Nanobody recognition of the ethanolamine utilization protein EutQ

The target is EutQ, an ethanolamine utilization protein from Pseudomonadota. Its sequence, which may represent one domain, is: MSEVIHFQRSALQFQPYGGQPVERAALCRLIGAADSQTMGAGIACFDGCSIEWTVLYDELIVVLEGHFRLRLGDRVVEAGPGDVIWVPEHTALAYEGEQARVFYALYPVDWQTRNA

The starting nanobody is: QVQLVESGGGMVQPGGSLRLSCAASGFTSKIPVMSWVRRAPGKGPEWVSTIYVDNGKTNYADSVKGRFTISRDNAKNTLYLQMNSLKPEDTALYYCAAPTEDDNQQHWGQGTQVTVSS

Modelled complex:
Amino acid sequence: MSEVIHFQRSALQFQPYGGQPVERAALCRLIGAADSQTMGAGIACFDGCSIEWTVLYDELIVVLEGHFRLRLGDRVVEAGPGDVIWVPEHTALAYEGEQARVFYALYPVDWQTRNA
Amino acid sequence: QVQLVESGGGMVQPGGSLRLSCAASGFTSKIPVMSWVRRAPGKGPEWVSTIYVDNGKTNYADSVKGRFTISRDNAKNTLYLQMNSLKPEDTALYYCAAPTEDDNQQHWGQGTQVTVSS
Repeated sequence: MSEVIHFQRSALQFQPYGGQPVERAALCRLIGAADSQTMGAGIACFDGCSIEWTVLYDELIVVLEGHFRLRLGDRVVEAGPGDVIWVPEHTALAYEGEQARVFYALYPVDWQTRNA
Repeated sequence: QVQLVESGGGMVQPGGSLRLSCAASGFTSKIPVMSWVRRAPGKGPEWVSTIYVDNGKTNYADSVKGRFTISRDNAKNTLYLQMNSLKPEDTALYYCAAPTEDDNQQHWGQGTQVTVSS
């Protein structure tokens, strides 16, 4: 059974993401499968990168800082602080940004094993 | 060191069939899920199909349901896509993709070209 967790901004620790140096793409996973049986959540940063991915979960993204882009082939979604993006499962995309910081939530948290 | 190598593409007439393969090597941890993604000329990537390694569950894009079958040979660490009743709209560069559990990173192959035309 999970407890209430307070993630203070000053204590967040980021790891490199998408095969990039941490200054270009970084992830701080907040809620994973060890904490939750349903949703996952974290903070991601993107600065001068293009990280290709196909989401295997439903995802909500809230832009906290900077300029965020979601590339969908020939279509690009441009977003700034306060904007929210819904990304349904099986969307092929690229995450991009300039000094971008986003909060994401996703379902299901165990998407890698999916009903294991 | 991680490598995904697609093969089996080619030219085929409408209504024909092809079987794509993706050989995975260099993975030191379990690959939990594998996917096929395609990129048609002048278009962005399109998800095609996913297979979950542990339980064999599969998912397909609506555009390929009933025509394509994803499968995997766990002993050979090889992903397959059987494509039947091919249409010109299936013309694309087909990639296999796999995340790893260790480095939180999506890995891609170089792709194999499928061309459907008369």

The site on EutQ includes strand residues Arg29, Glu52, Trp53, Thr54, His90 and Ala92, a helical stretch from Trp111 to Thr113, and loop residues Tyr17, Gly18, Gly19, Leu56 and Arg114. The nanobody meets it with its framework and all three binding loops, CDR1 to CDR3.

Numbering runs sequentially along each chain, without an antibody scheme. Substituted residues belong to the nanobody, and their contact partners to EutQ. Each design is made from and compared with the working design, the best so far. All structures and binding effects are computed and would need confirming by experiment.

The first design changes Tyr52 to Asp, Asp54 to Thr and Thr100 to Leu. Tyr52 rests against the target's Arg114, while the other two graze Thr113 and Gln112, respectively. Predicted binding is greatly reduced. No reliable pose emerges, and no single substitution can be blamed.

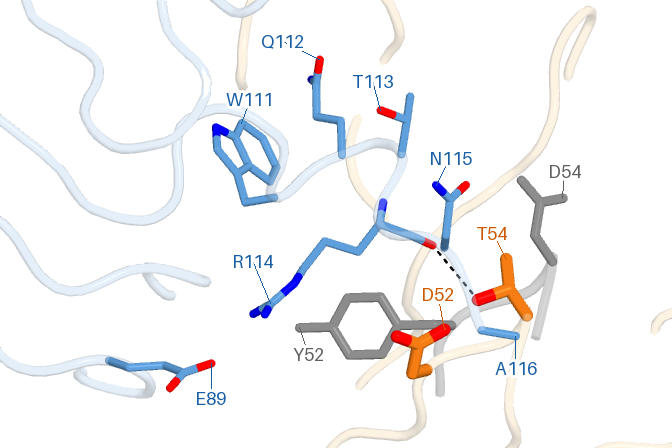
Tyr52 to Asp and Asp54 to Thr near EutQ's Thr113 and Arg114, with old side chains gray, new ones orange and target residues blue. Throughout, dashed lines are the polar contacts of just the one model drawn; the text follows the consensus of the predictions, so the two can differ.

The next combines Tyr52 to Glu, Asn55 to Gln and Asn104 to Asp. Beside the tyrosine's contact with Arg114, Asn55 skims target residues 113 to 116, and Asn104 brushes Tyr17, Gly18 and Leu27. The design ranks far worse. Its placement is uncertain, though losing the tyrosine ring is a plausible cause shared with the first.

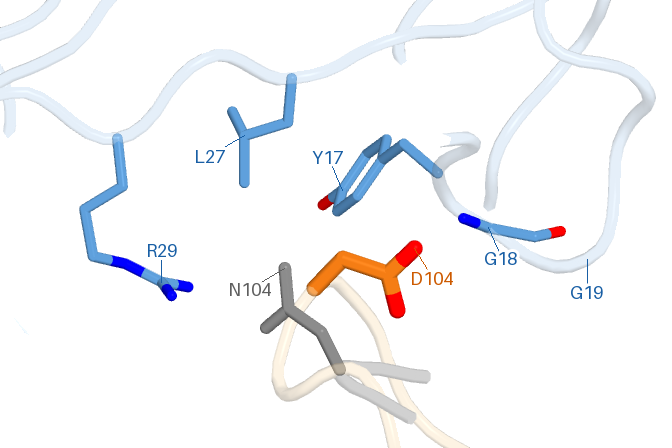
Asn104 to Asp, overlaid on the earlier pose near EutQ's Tyr17, Gly18 and Arg29.

In CDR3, Gln105 to Tyr replaces a residue that only just reaches the target's Gly18 and Gly19. Predicted binding is improved, and this becomes the working design. The tyrosine lies against both glycines, whose lack of side chains probably lets a flat ring settle onto the backbone.

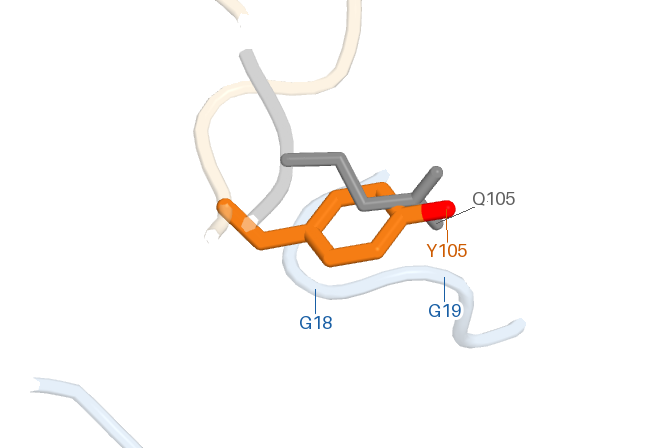
Gln105 to Tyr beside EutQ's Gly18 and Gly19.

Val33 to Trp and Pro99 to Lys alter two compact residues, one touching the target's Leu56, the other Trp53 and Trp111. The pair is predicted to weaken binding greatly. There is no dependable pose, but a bulky ring and a charge may both be hard to accommodate on this nonpolar patch.

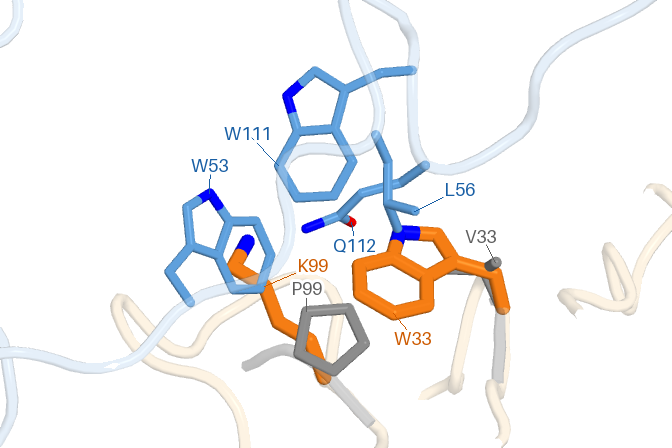
Val33 to Trp and Pro99 to Lys, overlaid on the earlier pose near EutQ's Trp53, Leu56 and Trp111.

Val33 to Pro changes only the residue facing the target's Leu56. Predicted binding is essentially unchanged, and valine stays. Proline keeps Leu56 and reaches Gln112, but the nanobody's Pro32 and Tyr52 lose contacts on the helix, so gains and losses may cancel.

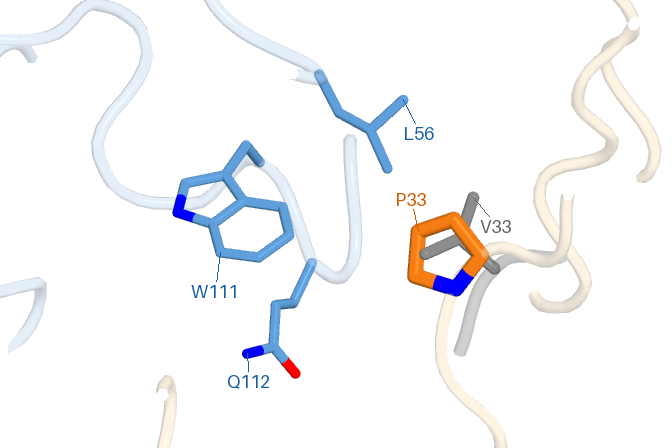
Val33 to Pro near EutQ's Leu56 and Gln112.

Tyr52 to Thr and Tyr105 to Asn replace two rings, the first now lying along the target's Gln112, Thr113 and Arg114, the second on the glycines. This design ranks far worse and cannot be placed with confidence. Small polar side chains presumably cannot cover the same surface.

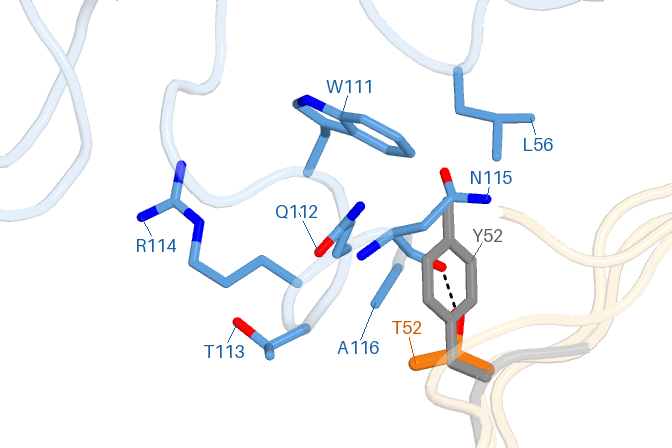
Tyr52 to Thr beside EutQ's Gln112, Thr113 and Arg114.

Another design pairs Glu101 to Tyr, at a position grazing the target's Gln112, with Tyr105 to Thr on the glycine loop. It is predicted to bind worse. Tyr101 packs against Gln112 and hydrogen bonds to it through its own backbone, but Thr105 scarcely reaches the glycines, and Tyr52 loses contacts on the helix. The losses apparently outweigh the gain.

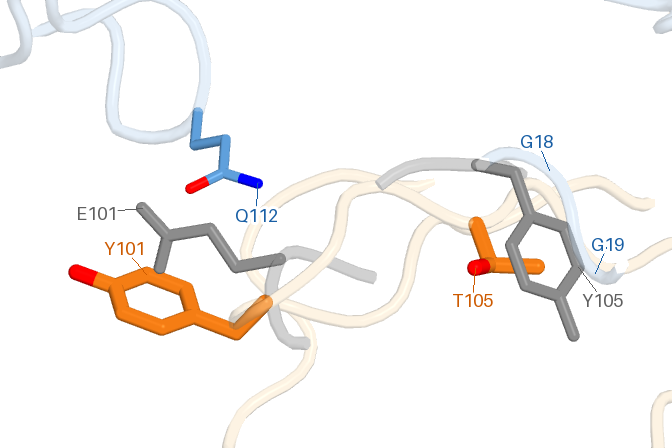
Glu101 to Tyr and Tyr105 to Thr with EutQ's Gly18, Gly19 and Gln112.

Tyr52 to Arg comes with Asn104 to Asp. The tyrosine covers target residues 112 to 114, and the asparagine lightly touches Tyr17, Gly18 and Arg29. Predicted binding is sharply reduced, with no trustworthy pose. Arginine might be repelled by Arg114, but the two substitutions' effects cannot be separated.

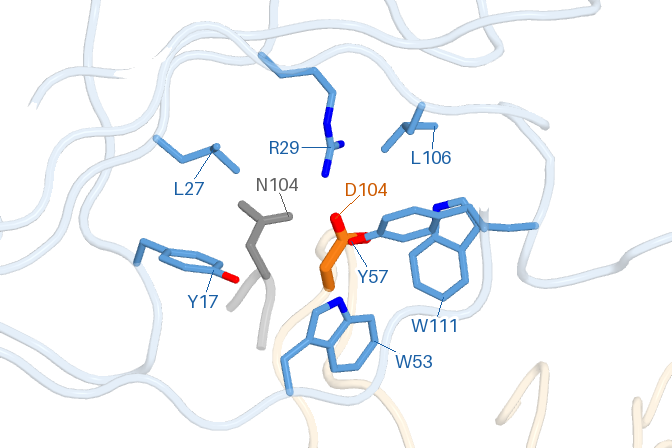
Asn104 to Asp, overlaid on the earlier pose near EutQ's Tyr17, Arg29 and Trp111.

Asn104 to Trp changes that same lightly engaged asparagine, alongside Gln106 to Phe, where glutamine contacts the target's Trp53 and hydrogen bonds to its Thr54 backbone. The pair is predicted to strengthen binding and enters the working design. Trp104 lies against EutQ's Arg29, Trp53, Leu106 and Trp111, and its backbone bonds to Tyr17. Phe106 covers Trp53 and Thr54, with a backbone-to-backbone hydrogen bond to the target's Glu52. Burying more nonpolar surface probably helps, as may new hydrogen bonds from the nanobody's Glu101 and Asp103.

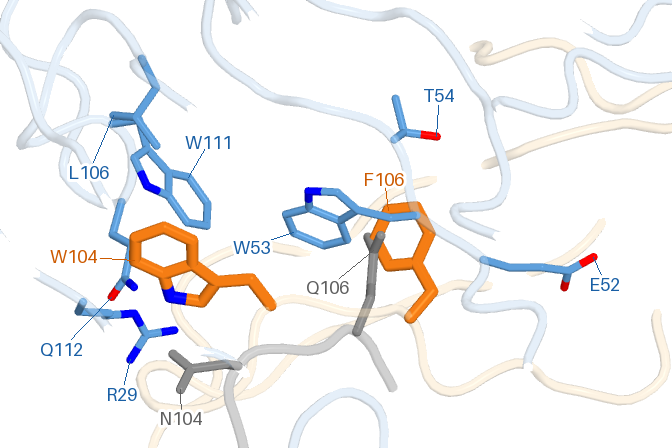
Asn104 to Trp and Gln106 to Phe near EutQ's Arg29, Trp53, Thr54 and Trp111.

Pro32 to Thr, Pro99 to Val and Trp104 to Asp follow together. The prolines touch the target's Gln112 and Trp53, respectively, and the tryptophan spans the patch around Arg29 and Trp111. The result ranks better and becomes the working design. Thr32 hydrogen bonds to Gln112, and Val99 contacts Trp53, Trp111 and Gln112. Asp104 keeps the backbone bond to Tyr17, forms a salt bridge with Arg29 and also bonds to Gln112. Matched polar partners and fuller packing at position 99 may together more than repay the lost ring.

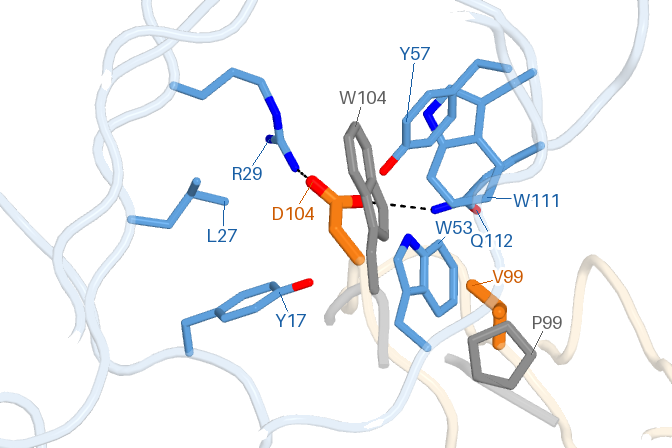
Trp104 to Asp and Pro99 to Val among EutQ's Arg29, Trp53, Trp111 and Gln112.

In CDR2, Lys57 to Gln removes a positive charge that hardly reaches the target's Arg114. The design ranks about the same, so lysine is retained. Glutamine is equally peripheral, suggesting that this position contributes little.

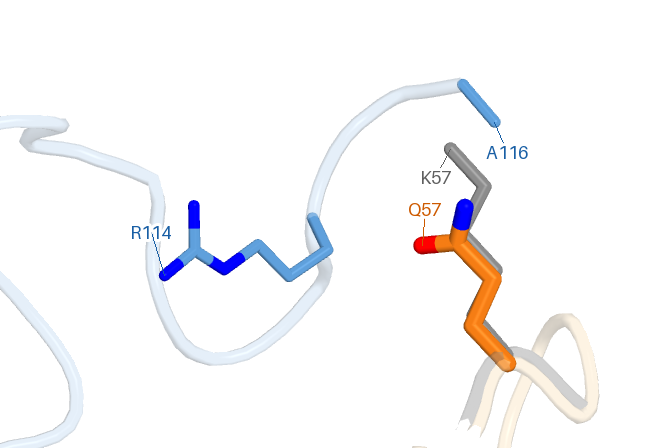
Lys57 to Gln near EutQ's Arg114 and Ala116.

Val99 to Leu, Thr100 to Leu and Glu101 to Ser alter consecutive residues around the target's Gln112. Valine contacts it and both tryptophans, the threonine backbone bonds to it, and glutamate brushes it. Predicted binding is greatly reduced. Both leucines preserve those contacts and Ser101 adds a backbone bond, while the nanobody's Val33 and Asp104 lose interactions with Gln112. The loop may shift, but the contacts do not fully explain so large a drop.

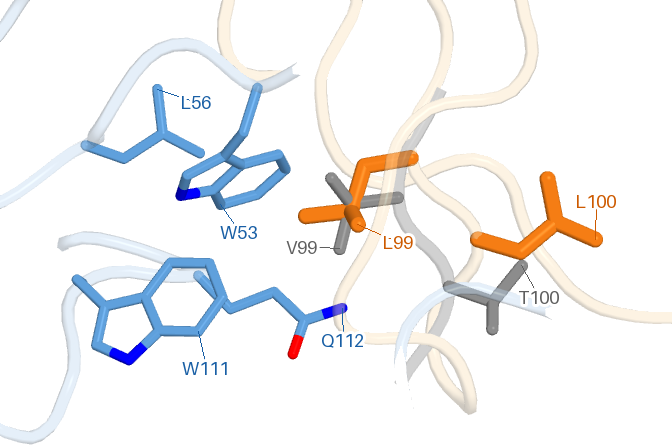
Val99 to Leu and Thr100 to Leu near EutQ's Trp53, Trp111 and Gln112.

Thr32 to Phe, Tyr105 to Arg and Phe106 to Ser replace the respective partners of Gln112, the Tyr17 to Gly19 loop, and the Trp53 strand. The design is predicted to bind far worse. No convincing pose results, perhaps because a hydrogen bond and two aromatic contacts are removed at once.

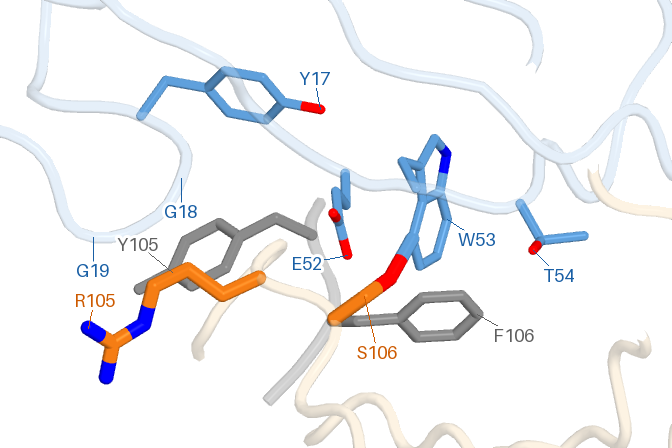
Tyr105 to Arg and Phe106 to Ser beside EutQ's Gly18, Gly19, Trp53 and Thr54.

The next design makes Thr32 to Val, Tyr52 to Trp and Phe106 to Gln. Threonine bonds to Gln112, tyrosine meets Gln112 and Arg114, and phenylalanine covers Trp53 and Thr54. It ranks far worse. Trp52 and Gln106 each gain a hydrogen bond to the target's backbone, yet positions 32 and 104 lose theirs to Gln112. A looser hold on that glutamine may be responsible.

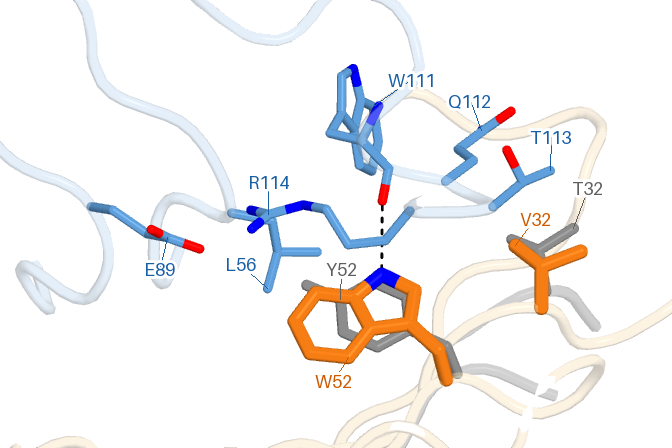
Tyr52 to Trp and Thr32 to Val near EutQ's Trp111, Gln112 and Arg114.

Val99 to Pro restores the starting residue where valine touches the target's Trp53, Trp111 and Gln112. This is predicted to weaken binding. Proline keeps only Trp53, and the nanobody's Val33 and Asp104 lose interactions with Gln112. The single reversal shows that valine contributes in this setting, probably by filling the space and positioning its neighbors.

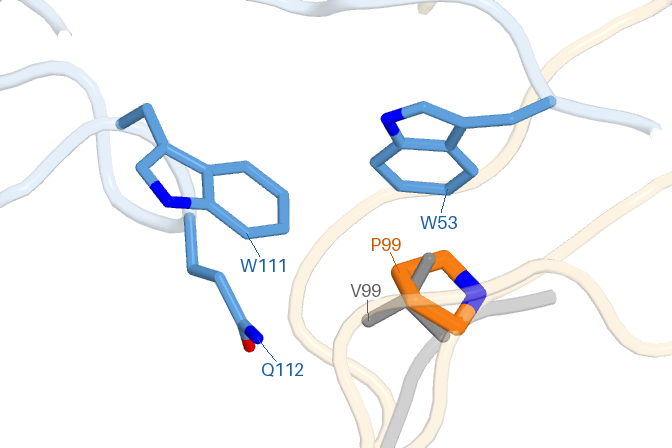
Val99 to Pro against EutQ's Trp53, Trp111 and Gln112.

Tyr52 to Gly removes the ring from Gln112 and Arg114, while Asp54 to Ser changes a residue skimming Thr113. Predicted binding is much reduced. Ser54 and Asn55 form backbone hydrogen bonds with the target's Ala116, but packing against Trp111 and Gln112 diminishes. Contacts at the chain's end seem a poor exchange for those on the helix.

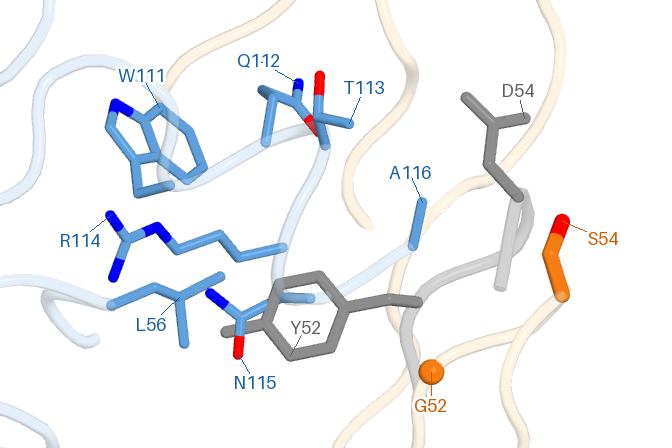
Tyr52 to Gly and Asp54 to Ser near EutQ's Gln112, Arg114 and Ala116.

Tyr52 to Asp, made alone, replaces the same ring with a short acidic side chain. The design ranks far worse. Aspartate only grazes Thr113 and Arg114, forming no salt bridge, and Val33 and Asp104 again lose interactions with Gln112. The tyrosine's reach and surface appear to matter more here than an opposite charge near Arg114.

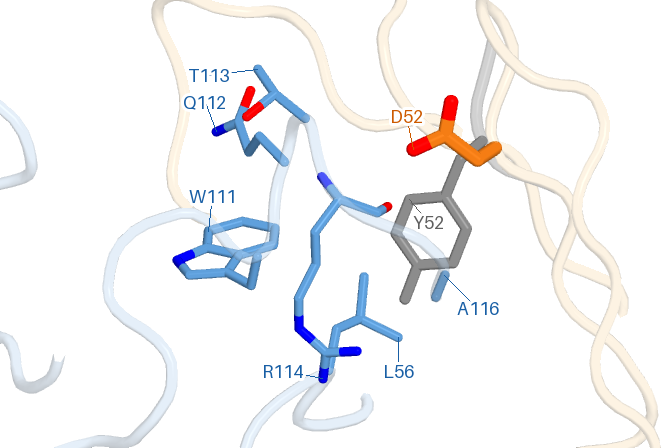
Tyr52 to Asp beside EutQ's Gln112, Thr113 and Arg114.

Tyr52 to Phe, Tyr105 to Lys and Phe106 to Asp alter the rings facing Gln112 and Arg114, the glycine loop, and the Trp53 strand, respectively. The combination is predicted to bind far worse, and its pose is unresolved. Exchanging two CDR3 rings for charges is a likely cause, and the value of the Tyr52 hydroxyl remains unknown.

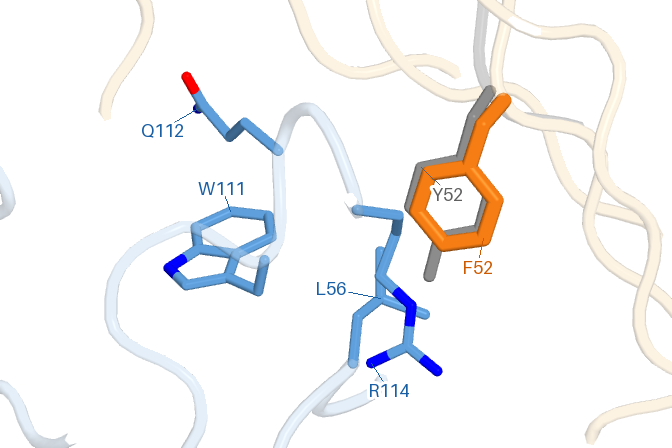
Tyr52 to Phe near EutQ's Leu56, Gln112 and Arg114.

The best design overall is the tenth, which is predicted to bind far better than the start and has a confidently modelled interface. Its net substitutions are Pro32 to Thr, Pro99 to Val, Asn104 to Asp, Gln105 to Tyr and Gln106 to Phe.

Its sequence is: QVQLVESGGGMVQPGGSLRLSCAASGFTSKITVMSWVRRAPGKGPEWVSTIYVDNGKTNYADSVKGRFTISRDNAKNTLYLQMNSLKPEDTALYYCAAVTEDDDYFHWGQGTQVTVSS

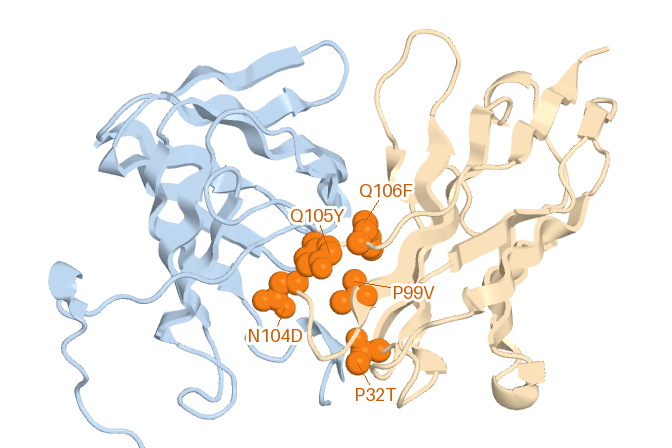
The whole final complex, with EutQ pale blue, the nanobody pale orange and side chains that differ from the start as orange spheres.

The predictions favor a binder that combines aromatic packing with hydrogen bonds around EutQ's Gln112. Tyr52 covers Gln112 and Arg114, Tyr105 lies on the glycine loop, and compact, nonpolar Val99 meets Trp53 and Trp111. Single substitutions support each of these choices. Support for Phe106 on Trp53, Thr32 bonding to Gln112, and acidic Asp104 linking Arg29 with Gln112 comes only from combinations. Position 33 accepts valine or proline against Leu56. In the unvaried framework, Arg39 forms a salt bridge with the target's Glu52, and Trp47 rests on its Thr54 and His90.

The predictions disfavor short side chains at position 52, and combinations that trade the rings at 105 and 106 for polar or charged residues or enlarge the residues at 33 and 99. New contacts elsewhere do not appear to compensate when the network around Gln112 loosens.